The target is a RAP domain-containing protein from the dinoflagellate Polarella glacialis, and the sequence shown may be only one domain of it. The surface the binder covers has two parts. One is a helical stretch running from Gly97 to Met109, which offers greasy side chains such as Leu101, Ala108 and Met109 alongside the positively charged Arg98 and Lys104. The other is a neighboring loop made of Asp63, Ser64, Pro65 and Tyr66, which combines a negative charge with a flat, mostly nonpolar patch.

Target sequence: MAPEAPALETFLGNKERLRGARLELDKDSAAGGPVKELVTQLRAALPAALPGELSEERFRVPDSPYVVDFALEGPKALLIVPRPEHRAAGSSQQLSGRGQLMEKTLEAMGWRTCWMWPEEWSPKLLSTPEDEVKEAFQNLLGKP

The binder is a 64-residue minibinder. Its first and third helices face the target.

Starting binder sequence: SRWRSEEERSRSRIIIAIIELIIRMLEEFLQNPDKDDDFDDEDLEEELKKLLKFFIQRYLELQQ

In silico complex, binder last:
Amino acid sequence: MAPEAPALETFLGNKERLRGARLELDKDSAAGGPVKELVTQLRAALPAALPGELSEERFRVPDSPYVVDFALEGPKALLIVPRPEHRAAGSSQQLSGRGQLMEKTLEAMGWRTCWMWPEEWSPKLLSTPEDEVKEAFQNLLGKP
Amino acid sequence: SRWRSEEERSRSRIIIAIIELIIRMLEEFLQNPDKDDDFDDEDLEEELKKLLKFFIQRYLELQQ
Repeated sequence: MAPEAPALETFLGNKERLRGARLELDKDSAAGGPVKELVTQLRAALPAALPGELSEERFRVPDSPYVVDFALEGPKALLIVPRPEHRAAGSSQQLSGRGQLMEKTLEAMGWRTCWMWPEEWSPKLLSTPEDEVKEAFQNLLGKP
Repeated sequence: SRWRSEEERSRSRIIIAIIELIIRMLEEFLQNPDKDDDFDDEDLEEELKKLLKFFIQRYLELQQ
């Protein structure tokens, strides 16, 4: 007997409805949420915090399918603001398997990866004196 | 075949190392399907396969 058509249509209808609702929520949260806020803050802060360091925003990593938020030419470092797919469930600052895959791939290509967690960095960039912000970036880039 | 620069040879070696990394991760995934380190094991497996396809194609392009 073929699958019952009403049950299949109900399942597909529910999937379409959930996808539609998720798209509306994800559009706002993905585009305008903590990720966008931190990227905007970093764009404004990097020139002053790392004077003389050349940076590229929305850098497409050569020979890879990845685009990262910022690349710093001097230290050969990639600054990445984690998106939901990069974060482990129920964790504040742990990478998911997909985040770990991205990190391992980029590091195998010779890049230093620096994950910039919004819950840590957004408050730092909003409320911290310039010299302390510079120190925070220097500590971030000092890691192997 | 044609001359290859040291840069092209270095890129090829790096891509091979990445392919080996991805294969190792796929082997671990298949041998331990109850791994619990991400949001969705199916999404990770799919991304591994997409990356493998991408880097194999990239390697083949560098050999031309």

In the starting model, binder Ile14, Ile18, Leu21 and Met25 on helix 1 lay along the target's helical stretch. On helix 3, Leu44, Leu48 and Leu51 met Leu101, while Phe54 and Phe55 covered the loop around Pro65. Charge pairs framed this greasy center: binder Arg11 and Arg58 with target Asp63, and binder Glu47 with target Arg98.

Nobody has made or tested any of these binders; the structures and the effects on binding are all computed predictions. Each variant below was compared with the reference, meaning the best design so far, and its mutations were carried forward only if it became the new reference.

## Leu21 to Asn with Phe54 to Ile

Relative to the reference, Leu21 to Asn together with Phe54 to Ile made the predicted interaction with the target weaker. In the reference, Leu21 on helix 1 rested against target Lys104, and Phe54 on helix 3 covered target Asp63, Ser64 and Pro65. Asn21 kept only slight contact with Leu101 and Lys104, and Ile54 reached Pro65 alone. A likely reason is the loss of nonpolar surface at both positions, but the pair was tested together, so neither mutation can be blamed separately. The reference stayed unchanged.

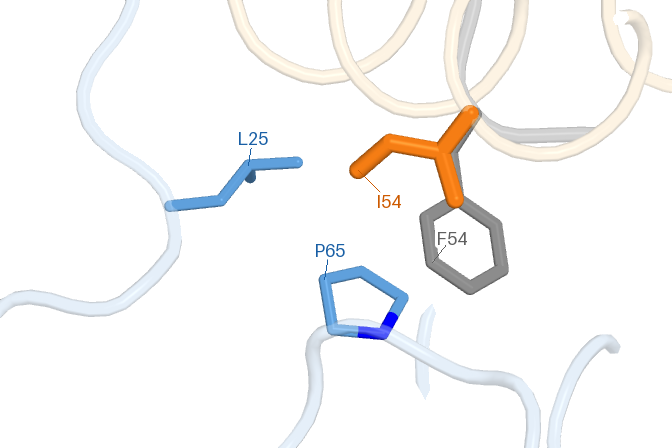
Close-up of binder Phe54 to Ile beside target Leu25 and Pro65, with the old side chain in gray, the new one in orange and the target's residues in blue. In every panel, a dashed line is a polar contact in that particular model; a bond that most other predictions lack is treated as absent in the text.

## Leu44 to Met

The Leu44 to Met variant was predicted to keep the affinity of the reference. Leu44, near the start of helix 3, touched target Gly97, Arg98 and Leu101. Met44 still met Gly97 and Leu101 but no longer Arg98, and nearby Glu47 lost its hydrogen bond to target Tyr66 as the binder settled slightly differently. Leucine and methionine are both nonpolar and similar in size, which may be why the exchange cost so little. With no predicted gain, Leu44 remained in the reference.

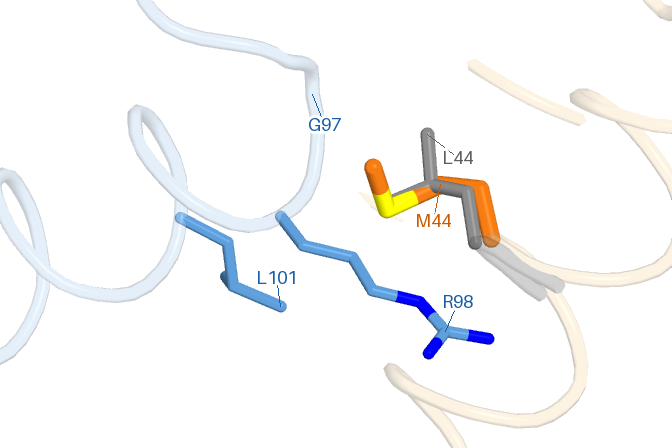
Close-up of binder Leu44 to Met beside target Gly97, Arg98 and Leu101.

## Phe39 to Gln with Phe54 to Thr

The thing to know about combining Phe39 to Gln with Phe54 to Thr is that it was predicted to weaken the interaction with the target severely. Phe39 sat in the loop before helix 3 and had no steady contact with the target, whereas Phe54 covered Asp63, Ser64 and Pro65. The variant gave no trustworthy model of the complex, so its new contacts cannot be read. Losing the large aromatic ring at position 54 is a plausible cause, though this pair alone cannot show it. Neither mutation was kept.

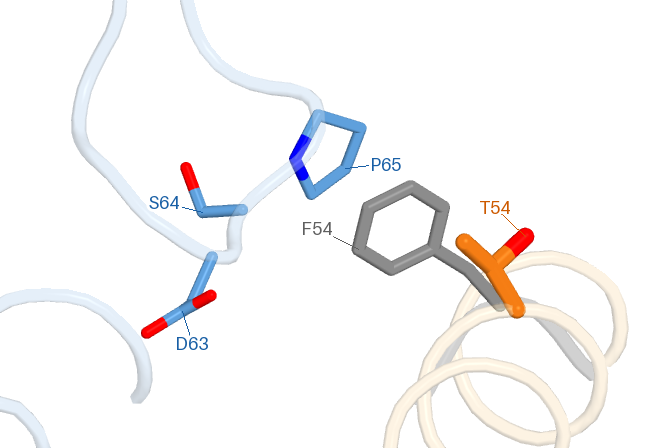
Close-up of binder Phe54 to Thr beside target Asp63, Ser64 and Pro65.

## Phe54 to Thr

Think of Phe54 to Thr, now on its own, as a steep predicted downgrade to binding. The aromatic side chain that had spread over target Asp63, Ser64 and Pro65 was replaced by a small, partly polar one, and again no dependable placement of the binder emerged. This single mutation was therefore enough for a large predicted loss, without any change at Phe39. The inference is that threonine is too small to cover the loop patch that phenylalanine filled. Phe54 stayed in the reference.

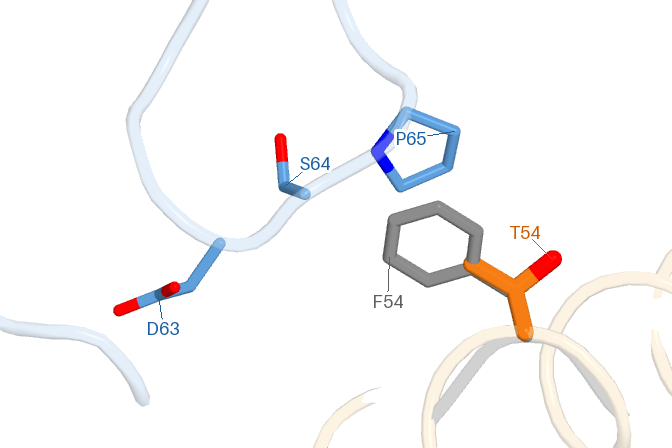
Close-up of the single mutation Phe54 to Thr in the binder, with target Asp63, Ser64 and Pro65.

## Arg11 to Lys with Glu47 to Pro

Relative to the reference, Arg11 to Lys together with Glu47 to Pro made the predicted interaction much weaker. Lys11, on helix 1, preserved the salt bridge to target Asp63, as its positive charge would allow. At position 47 on helix 3, glutamate had paired with Arg98, hydrogen-bonded to Tyr66 and touched Leu101; proline merely rested against Arg98. Leu44 also lost its contact with Leu101. Proline has no charge to offer Arg98 and tends to disrupt helices, so it is the likelier culprit, but the two mutations were not separated. Both were dropped.

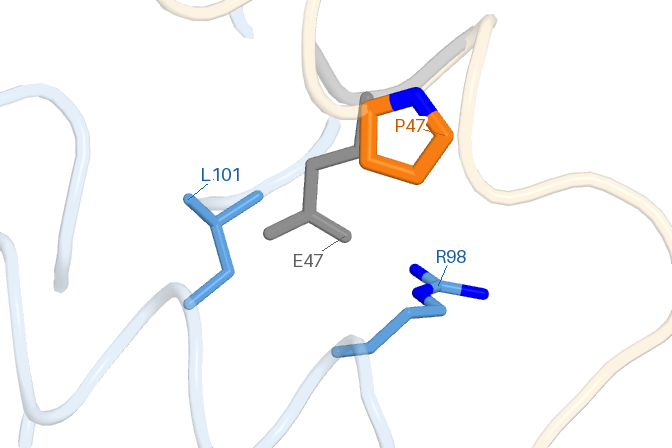
Close-up of binder Glu47 to Pro beside target Arg98 and Leu101.

## Glu47 to Tyr

The Glu47 to Tyr variant was predicted to lose affinity for the target. Tyr47 kept a hydrogen bond to target Tyr66 and lay against Arg98, but it could not replace the glutamate's salt bridge to that arginine. Leu44 also lost all its contacts with Gly97, Arg98 and Leu101. Small gains on helix 1, where Ile18 reached Thr105 and Leu21 reached Leu101, did not make up the difference. The missing negative charge opposite Arg98 is a reasonable explanation. The reference kept Glu47.

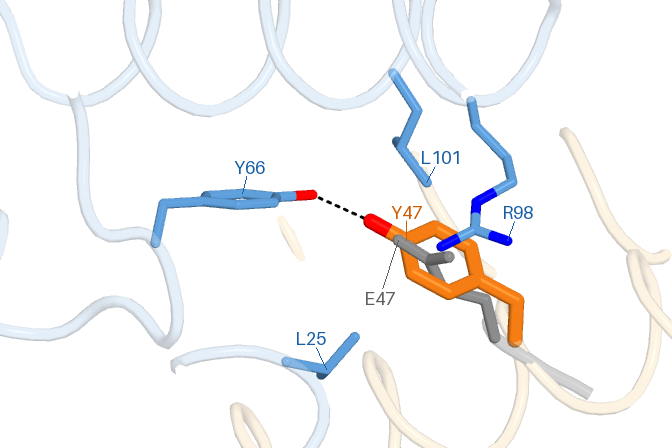
Close-up of binder Glu47 to Tyr beside target Leu25, Tyr66, Arg98 and Leu101.

## Leu48 to Phe

The thing to know about Leu48 to Phe is that it was predicted to leave the strength of the interaction about where it was. Leu48, in the middle of the binder's face on helix 3, touched target Leu101, and Phe48 did the same. Around it, Met25 gained contact with Lys104, while Leu44 lost Leu101 and Phe55 lost Pro65. A nonpolar side chain still met a nonpolar partner, which may account for the even result. Leu48 was retained.

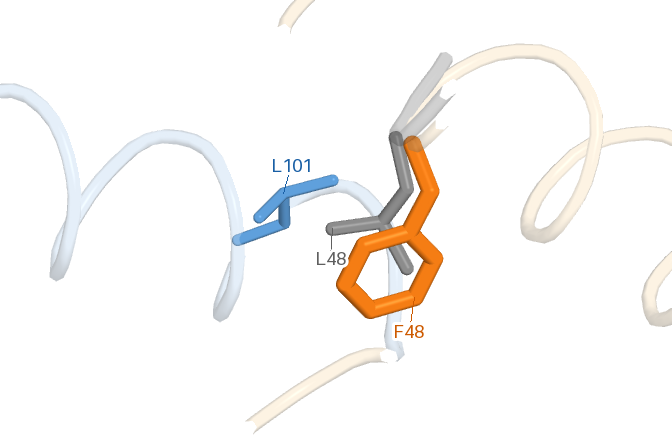
Close-up of binder Leu48 to Phe beside target Leu101.

## Leu44 to Met with Phe55 to His

Think of Leu44 to Met combined with Phe55 to His as a large predicted downgrade to binding. Phe55 on helix 3 had bridged the two parts of the site, touching Ser64 and Pro65 in the target's loop and Thr105 and Met109 on its helical stretch. The variant yielded no model firm enough to show what His55 would touch. Because Leu44 to Met had looked neutral alone, suspicion falls on His55, whose more polar ring suits this greasy junction less well. Neither change entered the reference.

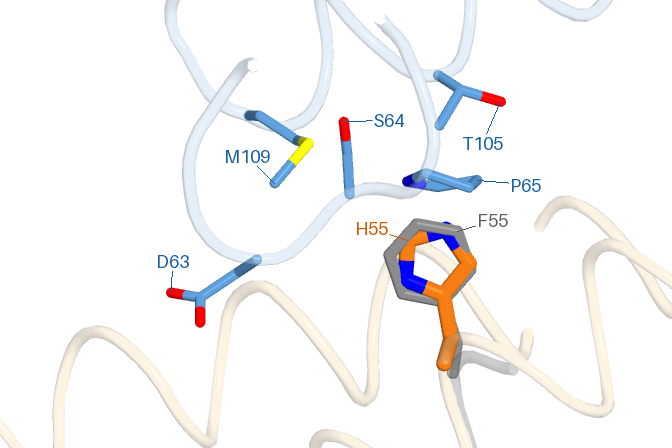
Close-up of binder Phe55 to His, with target Asp63, Ser64, Pro65, Thr105 and Met109.

## Asp38 to Ser with Arg58 to Glu

Relative to the reference, Asp38 to Ser together with Arg58 to Glu made the predicted interaction neither stronger nor weaker. Asp38, on the short helix 2, had no steady contact with the target, and neither did Ser38. Arg58, near the end of helix 3, had formed a salt bridge with target Asp63; Glu58 instead placed a second negative charge near it. That should be unfavorable, so the contacts do not explain the even result. Phe54 did gain contact with target Leu23, but whether that compensated is unknown. The reference was left as it was.

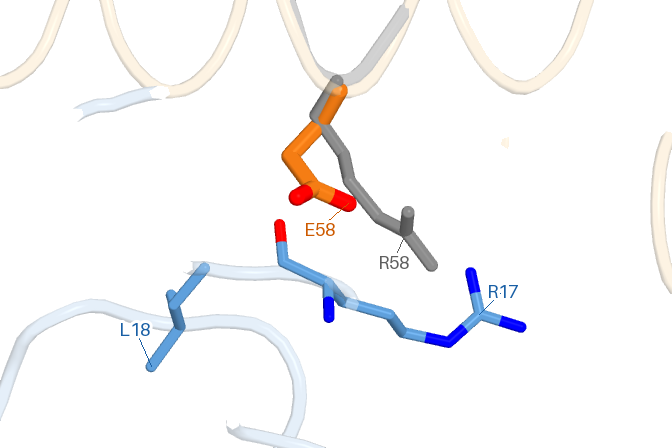
Close-up of binder Arg58 to Glu, with target Arg17 and Leu18.

## Asp37 to Glu with Leu48 to Val

The variant carrying Asp37 to Glu and Leu48 to Val was predicted to keep the affinity of the reference. Asp37, on helix 2, had no steady contact with the target; Glu37 only grazed Ala89. Val48 was left with a faint contact to Leu101, where the larger leucine had sat more firmly. Meanwhile Ile22 gained Leu101, and Met25 gained Gln100 and Lys104. Those neighboring nonpolar contacts may have offset the smaller side chain, though the two mutations were not tested apart. Neither was adopted.

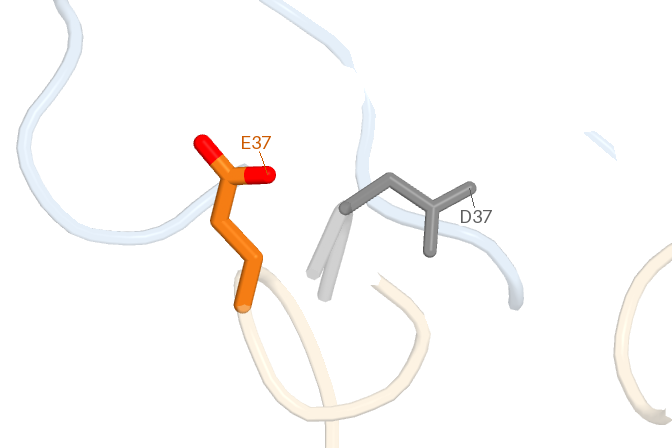
Close-up of binder Asp37 to Glu, with no target residue close enough to be drawn.

## Met25 to Phe

The thing to know about Met25 to Phe is that it was predicted to weaken the interaction with the target. Met25, toward the end of helix 1, had touched only Leu101. Phe25 reached further, meeting Gly97, Gln100, Leu101 and Lys104, and the binder shifted on the surface. More contacts did not bring better predicted binding here, and the contact pattern does not say why. Met25 therefore stayed.

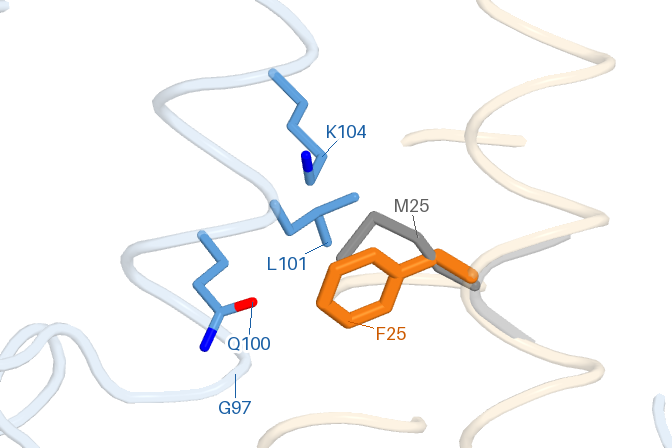
Close-up of binder Met25 to Phe beside target Gly97, Gln100, Leu101 and Lys104.

## Phe54 to Trp

Think of Phe54 to Trp as a predicted upgrade to binding. Trp54 covered the same three target residues as the phenylalanine had, Asp63, Ser64 and Pro65, and Ile15 on helix 1 gained contact with Asp63 as the binder resettled. Tryptophan is also aromatic but larger, so it may bury more of the loop's surface while keeping the same partners. This fits the predicted losses seen with the smaller Ile54 and Thr54. Trp54 was carried forward, and this variant became the new reference.

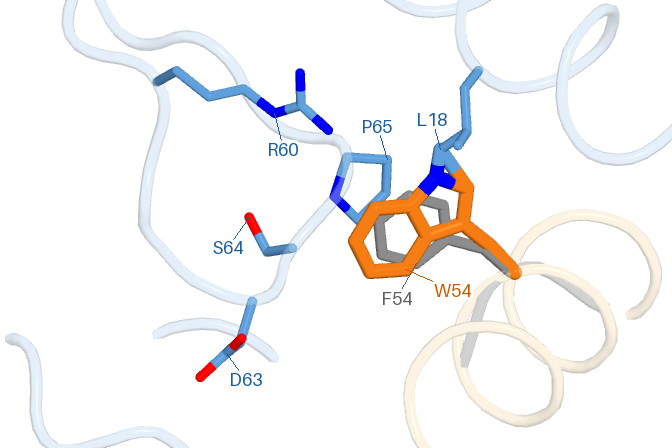
Close-up of binder Phe54 to Trp, with target Leu18, Arg60, Asp63, Ser64 and Pro65.

## Leu21 to Phe with Leu30 to Glu

Relative to the new reference, Leu21 to Phe together with Leu30 to Glu made the predicted interaction weaker. Phe21 touched target Lys104, just as Leu21 had, so the larger ring gained no new partner. Position 30, at the far end of helix 1, had no steady contact with the target before or after the change. The contacts do not account for the loss, and the pair does not reveal which mutation caused it. The Trp54 design remained the reference.

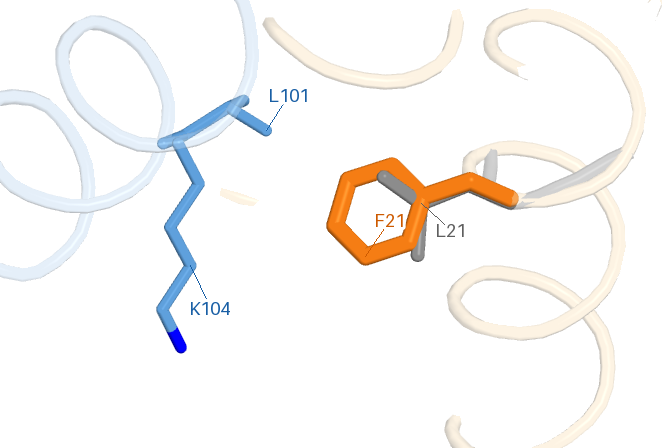
Close-up of binder Leu21 to Phe, with target Leu101 and Lys104.

## Leu60 to Glu

The Leu60 to Glu variant was predicted to keep the affinity of the reference. Position 60 lies near the end of helix 3, beyond the residues that grip the target, and neither leucine nor glutamate made steady contact there. The binder's placement changed a little. A side chain that does not meet the target can often change character at little cost to binding, which fits this result. Leu60 stayed in the reference.

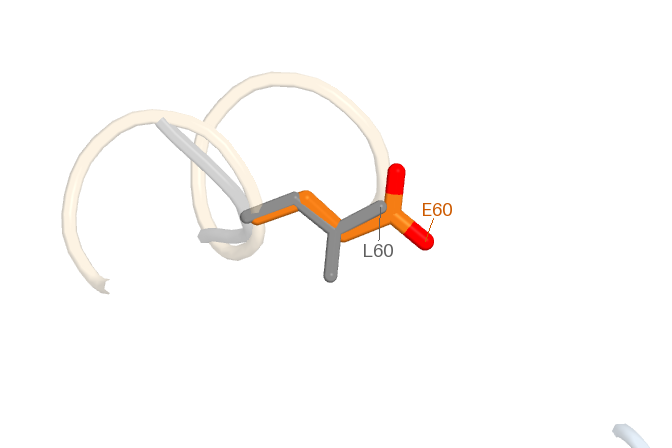
Close-up of binder Leu60 to Glu, with no target residue close enough to be drawn.

## Leu51 to Asp

The thing to know about Leu51 to Asp is that it was predicted to weaken the interaction with the target. Leu51, on helix 3, had nestled among Pro65, Tyr66 and Leu101, linking the target's loop to its helical stretch. Asp51 made a hydrogen bond to Tyr66 but lost the nonpolar contacts, and Leu44 lost Leu101 as well. Ile18 gained Thr105. A small charged side chain is a poor match for a greasy pocket, and one hydrogen bond apparently did not repay the loss. The reference kept Leu51.

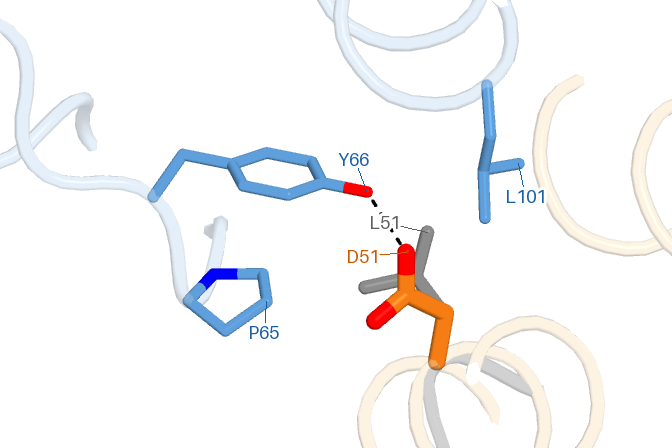
Close-up of binder Leu51 to Asp beside target Pro65, Tyr66 and Leu101.

## Ile18 to Ala with Leu21 to Phe

Think of Ile18 to Ala combined with Leu21 to Phe as a predicted upgrade to binding. Ala18, on helix 1, still touched target Met109 despite its smaller size. One turn further on, Phe21 met Lys104, Thr105 and Ala108, where Leu21 had met Lys104 alone. Contacts were lost elsewhere: Met25 let go of Leu101, and Leu44 of Gly97 and Arg98. Perhaps the small alanine made room for the phenylalanine ring, but Ile18 to Ala was never tested alone. Both mutations joined Trp54 in the new reference.

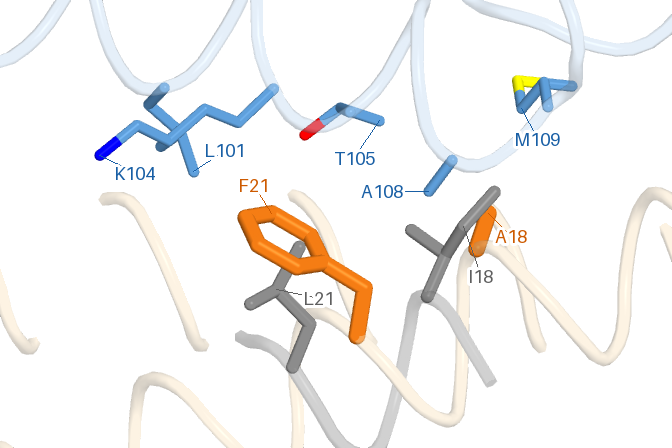
Close-up of binder Ile18 to Ala and Leu21 to Phe, with target Leu101, Lys104, Thr105, Ala108 and Met109.

## Leu60 to Glu in the updated reference

Relative to the updated reference, Leu60 to Glu made the predicted interaction neither stronger nor weaker. This was the same mutation as before, now alongside Ala18, Phe21 and Trp54. Leu60 had no steady contact with the target, and Glu60 only brushed Leu12. So slight a contact would not be expected to matter much, and the result matched the earlier one. The reference again kept Leu60.

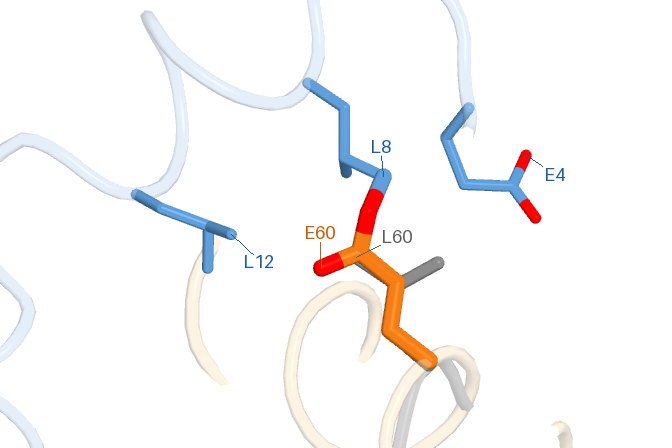
Close-up of binder Leu60 to Glu in the updated reference, with target Glu4, Leu8 and Leu12.

## Leu30 to Glu

The Leu30 to Glu variant was predicted to keep the affinity of the reference. Neither side chain at position 30 had steady contact with the target, though the binder's placement moved slightly. Distance from the interface is the simplest explanation. The result hints that Glu30 was not the main problem in its earlier pairing with Phe21, but that pair was tested while Ile18 was still present, so the question stays open. Leu30 was retained.

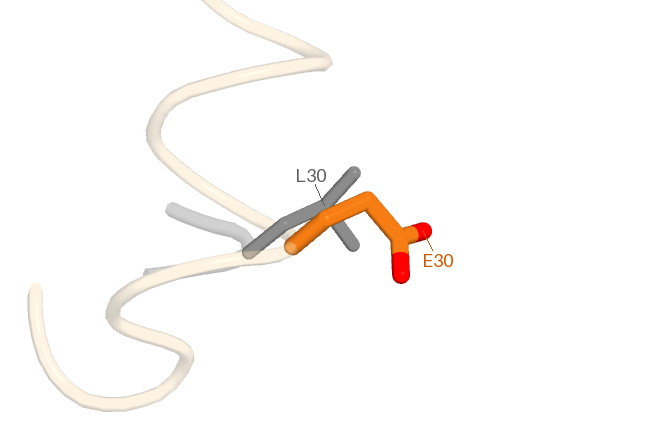
Close-up of binder Leu30 to Glu, with no target residue close enough to be drawn.

The overall best design therefore carried three mutations from the start: Ile18 to Ala, Leu21 to Phe and Phe54 to Trp.

Final binder sequence: SRWRSEEERSRSRIIIAAIEFIIRMLEEFLQNPDKDDDFDDEDLEEELKKLLKWFIQRYLELQQ

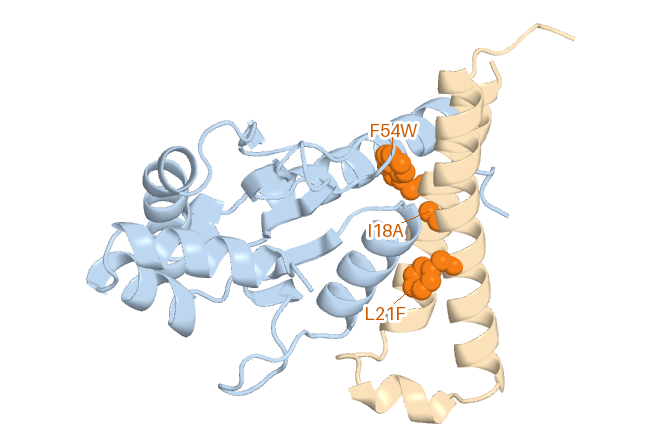
The whole final complex, with the target in pale blue, the binder in pale orange and the side chains that differ from the start as orange spheres.

## What this target wants from a binder

The predictions favor a large aromatic side chain at binder position 54, over target Asp63, Ser64 and Pro65. Tryptophan looked better than phenylalanine, and threonine far worse; isoleucine was seen only in a losing pair. Position 55 probably needs a nonpolar aromatic such as phenylalanine, since histidine appeared in a variant with a large predicted loss. Position 51 favored leucine over aspartate between the target's loop and helical stretch.

On helix 1, the best model paired a small Ala18 with an aromatic Phe21 against Lys104, Thr105, Ala108 and Met109. These two are best treated as a unit, because Phe21 beside Ile18 appeared only in a weaker variant that also carried Glu30. Met25 was preferred to phenylalanine, a reminder that more contacts need not mean better predicted binding.

Charge matters at the edges. Glu47 suits target Arg98, and both tyrosine and a pair containing proline fared worse there. In the final model Asp43 also paired with Arg98. A positive charge at position 11 matches target Asp63, but Arg58 may be less critical, since a pair containing Glu58 held its predicted affinity.

Other positions were more forgiving. Position 44 accepted methionine, and position 48 accepted phenylalanine and, in a pair, valine. Leu60 and Leu30 could each become glutamate in the final background with little predicted effect. Above all, the predictions advise against putting small or polar side chains where the binder covers Pro65, and against giving up the negative charge that faces Arg98.